Client: The target is MarR, a DNA-binding transcription regulator from Corynebacterium. Its largely helical site mixes greasy side chains with both acidic and basic ones. How can a minibinder cover the first while accommodating the charges?

Target sequence: MSNHSAPNNRPSADSVTTRPSTDSKGDPRWLSTEEQATWRDWIFVTSRIDAAMARELQRNSELSLADYTVLVPLSEHPEQRERIAALAEILQWDRSRLSHQITRMSKRGLVRRESCAEDGRGAFVAIEPAGMDAIREAAPAHVESVRNYFFDLLDERDQQGMARVLRKLATQFEDQ

Starting binder, 76 residues: MRYFSKKFQKRMRYLAKLYRKDPEVSEAYRRLEEAIERADAAGDEHSPEANEAFQAFLEALSKANGRPAGFFFLFP

In silico complex, binder last:
């Protein structure tokens, strides 16, 4: 069952007493009115920002998100290249997915394959100057988008509060 | 609660490992680790020391890599 429909998590009208002490005998711990409003805002804002940022990145360059995902770690590497197996592990991609993406990007001059002598699995992918230029050229517009959709709307207190909240929520996703 | 998330710190460590032969990056990362450890121990919600150490780490990476410091951690 989808939870996408407009939230209808309001208890029935006969639940006007406030403190089911819930330990609960079957009733969920329904959100308060304020919590519901905050939750709806979270869903709306995060999905809208994600969509807007993706559109801005694609509009301001000829690169797809998959292109950027490959280019960024290569651009950060001191030798500007990496073994394809290691890159797949870094990206958490299947080797075949990465290989196909590298082939497409190579045809566009963004990266090149470099064979490794002898061992057969030692192929590298290296970023080409056009790939480095694409990342370099994308950054100013991307920073502007991050400022437009995030930080320019927030004062210093808002930014500090958001950082605190995000750190709390992120703790549930830390590796053990 | 950690001053920087564990995922963020893992990314910092990955970059430091890539640049382990660069003494300026390695020293900046060592100082960053120490500053984070102090901020975590103190329970600080704001640590100028940790933030300055992070900026110094980004600047060391920038010198070693050739990209502006603002490029690091900018893209998803």
């Amino acid at each position: 069952m989808s939870n996408h429909s407009a939230p209808n998590n309001r208890p029935s009208a006969d639940s006007v007493t406030t403190r089911p002490s819930t330990d609960s005998k079957g009733d969920p711990r329904w959100l308060s009115t304020e919590e519901q409003a905050t939750w709806r805002d979270w869903i709306f804002v995060t999905s809208r920002i994600d969509a807007a940022m993706a559109r801005e990145l694609q509009r301001n360059s000829e690169l797809s998100l998959a292109d950027y995902t490959v280019l960024v770690p290569l651009s950060e590497h001191p030798e500007q290249r990496e073994r394809i197996a290691a890159l797949a592990e870094i990206l958490q991609w299947d080797r075949s997915r990465l290989s196909h993406q590298i082939t497409r990007m190579s045809k566009r001059g963004l990266v090149r394959r470099e064979s490794c002598a002898e061992d057969g699995r030692g192929a590298f992918v290296a970023i080409e100057p056009a790939g480095m230029d694409a990342i370099r050229e994308a950054a100013p517009a991307h920073v502007e988008s991050v400022r437009n959709y995030f930080f320019d709307l927030l004062d210093e207190r808002d930014q500090q509060g958001m950082a605190r909240v995000l750190r709390k929520l992120a703790t549930q996703f830390e590796d053990q | 609660m950690r001053y920087f998330s564990k995922k963020f710190q893992k990314r910092m460590r990955y970059l430091a490992k890539l640049y382990r032969k660069d003494p300026e990056v390695s020293e900046a990362y060592r100082r960053l680790e120490e500053a984070i450890e102090r901020a975590d121990a103190a329970g600080d919600e704001h640590s100028p020391e940790a933030n300055e150490a992070f900026q110094a780490f980004l600047e060391a990476l920038s010198k070693a890599n050739g990209r502006p410091a603002g490029f690091f951690f900018l893209f998803p």

Consultant: We can compare each design with the parent sequence, meaning the best so far. All structures and effects here come from a model, so they are plausible but unmeasured predictions.

Client: What is the expected outcome of R67T in the binder?

Consultant: Binding is likely comparable, so the parent stays. In its loop, R67 hydrogen-bonds to and rests against target S75. The shorter threonine only grazes target M132 and R136, while binder F71 picks up S75, which may compensate.

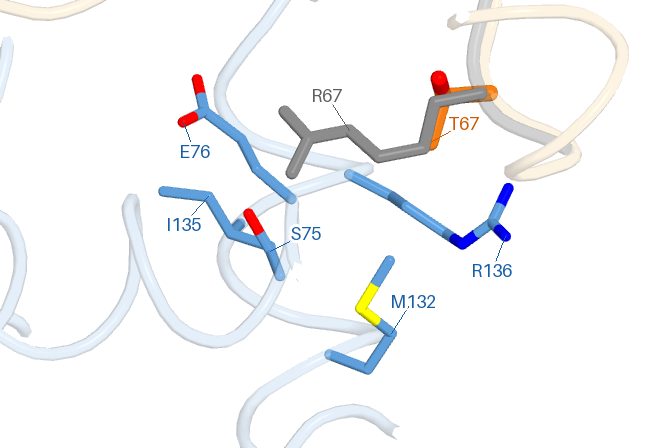
R67T near target S75, M132 and R136, with the old side chain gray, the new one orange and target residues blue. The close-ups each come from a single predicted structure, whose polar contacts are dashed; the description keeps to bonds found in a majority of the models.

Client: Does L74P leave the target bound more firmly?

Consultant: No, far less firmly by prediction, and the model cannot place the binder reliably. Loop residue L74 lies against target A139, H142 and V143, with a backbone hydrogen bond to H142. Proline offers less reach, lacks an amide hydrogen and constrains the backbone, any of which could disrupt that fit.

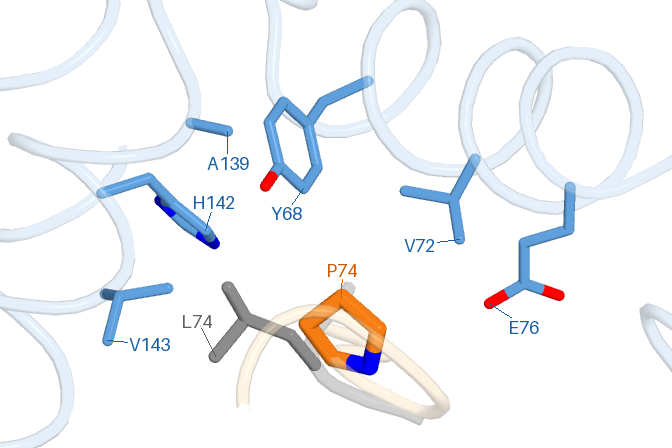
L74P with target A139, H142 and V143.

Client: Would L18Y/R67T leave binding unaffected?

Consultant: No, predicted binding drops. Tyrosine keeps the first helix's contact with target H77 and P78 and adds a hydrogen bond to E82, while T67 again gives up S75. Since R67T alone is about neutral, tyrosine is the likelier cause, though its contacts don't show why.

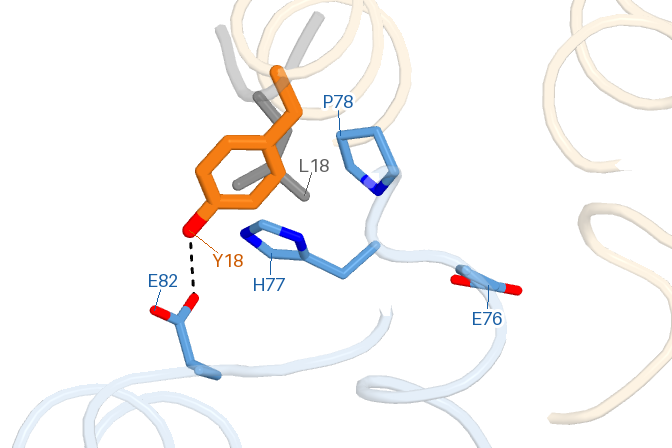
L18Y with target H77, P78 and E82.

Client: Assume R2E/L15E/P76F. Is binding predicted to drop?

Consultant: Yes, steeply, with no trustworthy pose. In the parent, R2 forms a salt bridge with target E174, L15 on the first helix leans on target E76, and terminal P76 brushes target L65 and H142. Both new glutamates could face like charges, but no single substitution can be blamed.

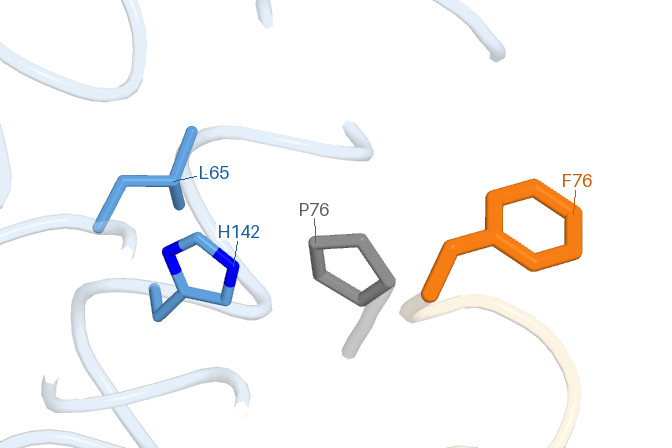
P76F with target L65 and H142.

Client: Does E45R favour binding or disfavour it?

Consultant: The prediction strongly disfavours it, and no dependable arrangement emerges. Loop residue E45 forms a salt bridge with target R164 and a backbone hydrogen bond to R167. Another arginine beside those two would probably be repelled.

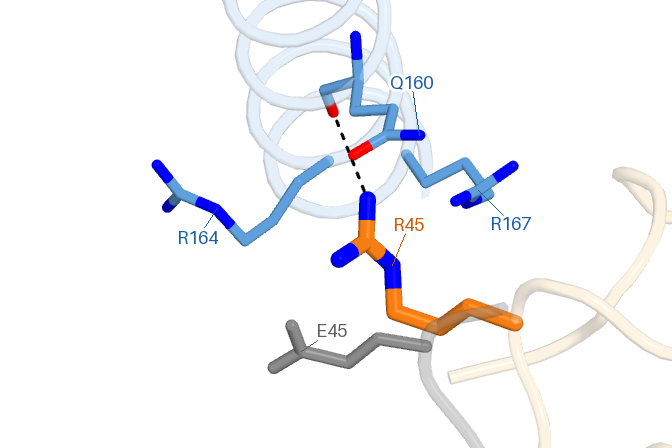
E45R with target Q160, R164 and R167.

Client: What should I expect from R2Y/H46S/N65E?

Consultant: Binding is likely much impaired, and the pose is uncertain. The substitutions remove the acid-pairing R2, the H46 ring that meets target Q160, and the third helix's N65 amide, which hydrogen-bonds to the backbone of target S75. Their separate costs are unknown.

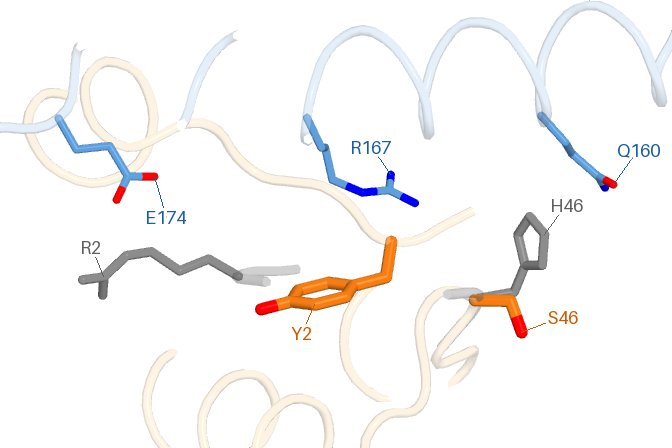
R2Y/H46S, laid onto the parent's pose, with target Q160, R167 and E174.

Client: I'm curious whether Y3Q/L15N/R67K holds the target more firmly.

Consultant: No, the computed hold is far weaker, without a reliable placement. In the parent, Y3 only skims target R167, L15 covers E76, and R67 bonds to S75. Making position 15 polar might spoil the packing, but this design doesn't isolate that.

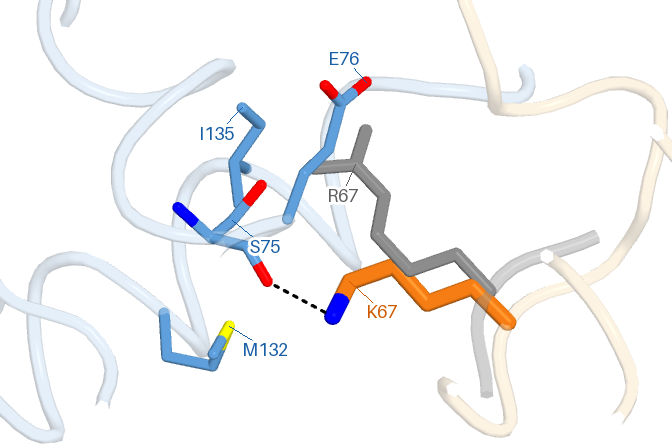
R67K with target S75, E76, M132 and I135.

Client: Is it true that R67Q leaves binding unaffected?

Consultant: No, predicted binding rises, and this becomes the parent sequence. Glutamine trades arginine's hydrogen bond to target S75 for light contact with S75, M132, I135 and R136, while binder F71 loses R136 and A139. The contacts don't explain the gain. Removing a positive charge near R136 might help, but threonine does that too without benefit, so length or shape may also matter.

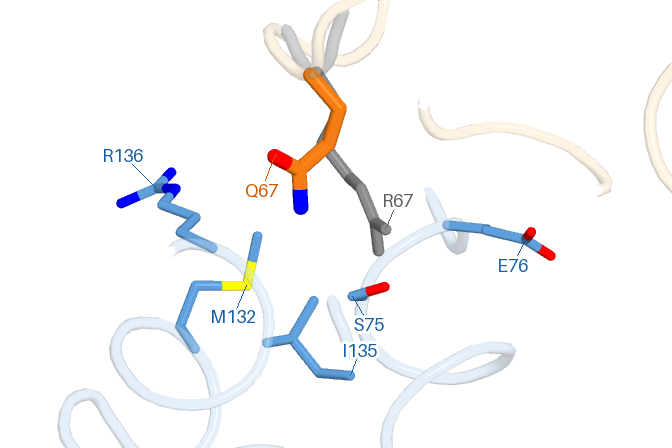
R67Q with target S75, M132, I135 and R136.

Client: Suppose E45F is introduced. Does predicted binding fall?

Consultant: No, it stays about level, and the parent is kept. In this parent, E45 only grazes target R164 and R167, whereas phenylalanine lies against R167. Together with E45R, this suggests that avoiding positive charge here matters more than keeping an acid.

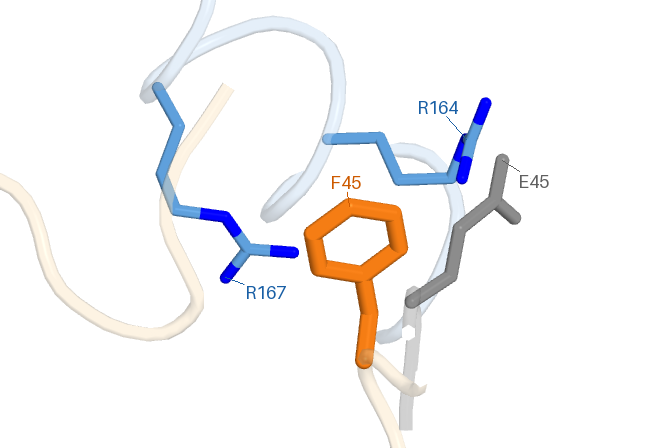
E45F with target R164 and R167.

Client: Does R2Y/Y3S help or hinder?

Consultant: It is predicted to hinder. R2, now only loosely near target R167 and E174, becomes a tyrosine resting on R167, and position 3 still just skims that residue. Binder M1 loses its contact with target R167 and K168, which may outweigh what the tyrosine adds.

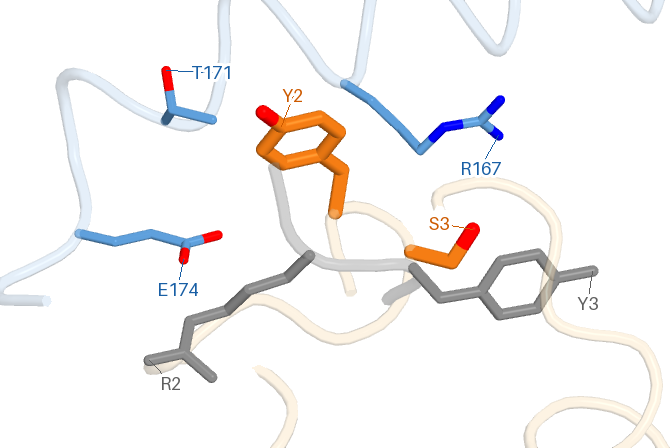
R2Y/Y3S with target R167, T171 and E174.

Client: What is the outlook for Y14D/E45D?

Consultant: Binding is likely improved, and both substitutions enter the parent sequence. Where E45 made only glancing contact, D45 forms a salt bridge with target R164 and a backbone hydrogen bond to R167. On the first helix, D14 gives up tyrosine's contact with target I90, which binder R11 picks up. Binder F75 also leaves target A138, A139 and H142. The shorter acid may suit the arginines, but neither substitution is tested alone.

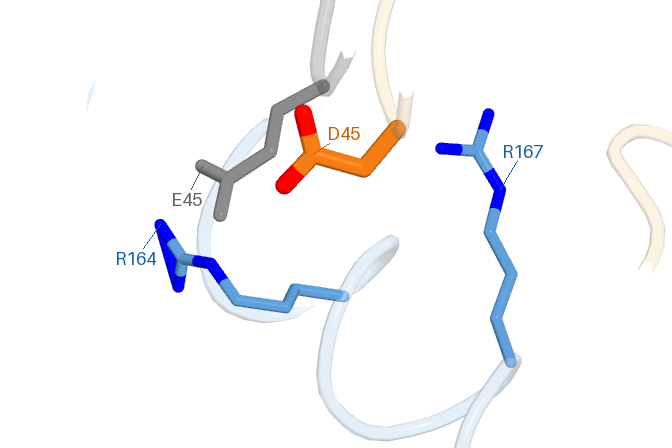
E45D with target R164 and R167.

Client: Is the target bound more firmly with R2S/D14Y/F71A?

Consultant: Yes, more firmly in the model, making this the parent sequence. Unlike the disengaged aspartate, the restored Y14 lies on target I90 and E82 and hydrogen-bonds to E82. S2 gives up the salt bridge that R2 had regained with E174. Loop residue A71 abandons phenylalanine's contact with target I135 and A139, and binder Q67 gains a hydrogen bond to S75. Credit can't be divided, but the large side chains at 2 and 71 appear dispensable here.

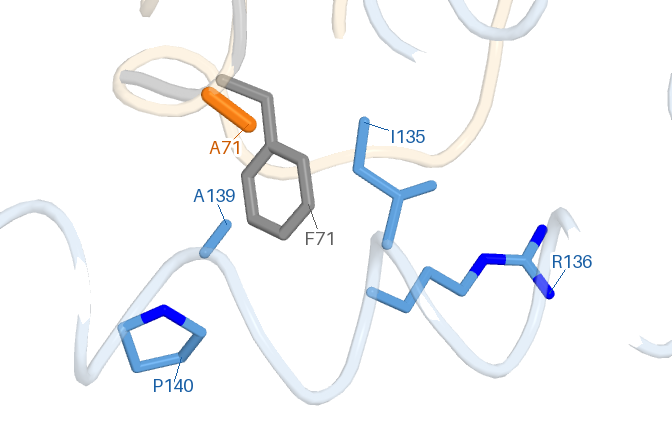
F71A with target I135, R136, A139 and P140.

Client: Would binding be unchanged by K6H?

Consultant: Yes, essentially unchanged in the prediction, so K6 stays. Either residue on the first helix rests against target E174, suggesting that this contact doesn't need lysine's full charge.

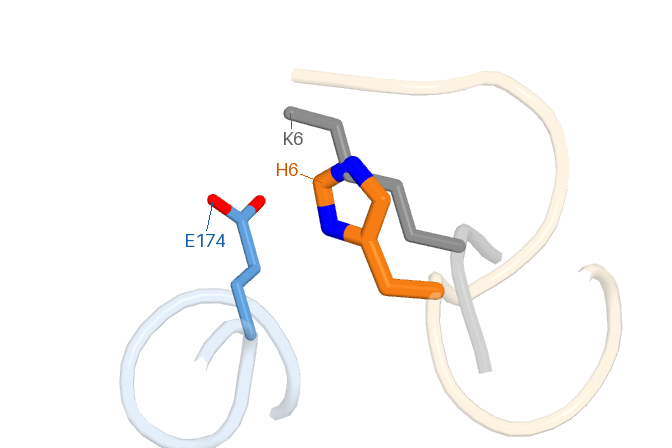
K6H with target E174.

Client: Assume F4M/L15F. Is a drop predicted?

Consultant: Yes, a large one. M4 brushes target R167, where F4 had no lasting target contact, and F15 meets target E76 as leucine did. However, binder K10 loses its salt bridge to E89, R11 leaves I90, and Y14 no longer lies against E82. The bulkier ring may displace the first helix, though F4M could contribute.

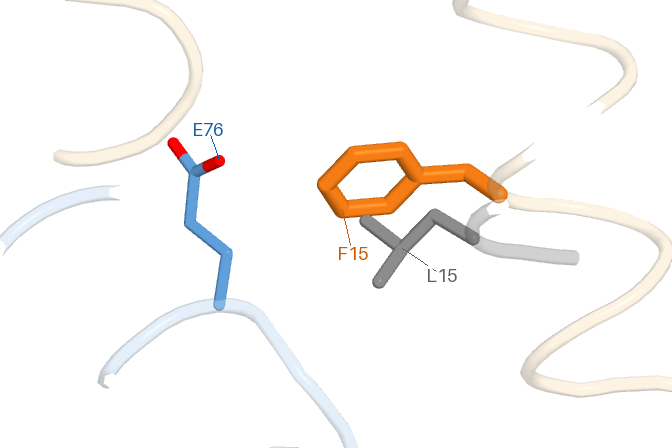
L15F with target E76.

Client: Does L74A favour binding or disfavour it?

Consultant: It disfavours it, by prediction. Leucine covers target H142 and V143, while alanine only grazes Y68, V72 and E76. Neighbouring binder F75 also loses its contact with T69 and its backbone hydrogen bond to H142. As with proline, losing leucine's nonpolar reach probably unsettles the loop.

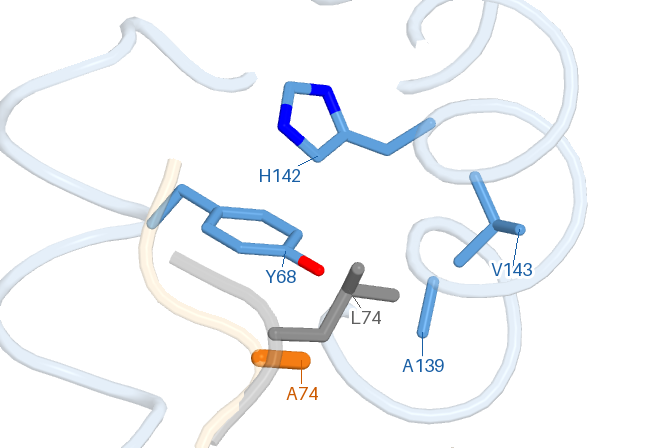
L74A with target Y68, A139, H142 and V143.

Client: Which design is best overall?

Consultant: The one carrying R2S/E45D/R67Q/F71A, with Y14 restored. Its predicted binding is far better than the start's, and its modelled interface is confident.

Final binder: MSYFSKKFQKRMRYLAKLYRKDPEVSEAYRRLEEAIERADAAGDDHSPEANEAFQAFLEALSKANGQPAGAFFLFP

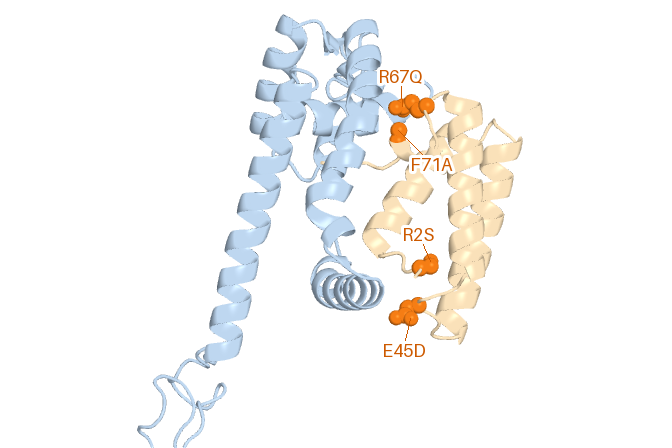
The final complex, with the target pale blue, the binder pale orange and side chains that differ from the start as orange spheres.

Client: So what does this target want from a binder?

Consultant: The predictions favour a nonpolar binder tail. L74 covers target H142 and V143, F75 meets T69, V72, P73 and L91, and P76 meets L65, Y68 and T69. Of these, only leucine is tested alone, and both alanine and proline fare worse.

On the binder's first helix, the best model pairs basic K10 and R11 with target E89 and E76, sets aromatic Y14 against E82 and I90, and places L15, L18 and Y19 along target E76 to P78. Keeping both leucines looks prudent, though their replacements always come with other substitutions.

The predictions also favour neutral amides near target S75, with glutamine at binder 67 better supported than asparagine at 65. Facing target R164 and R167, binder position 45 appears to suit aspartate and tolerate phenylalanine, while arginine is the residue to avoid.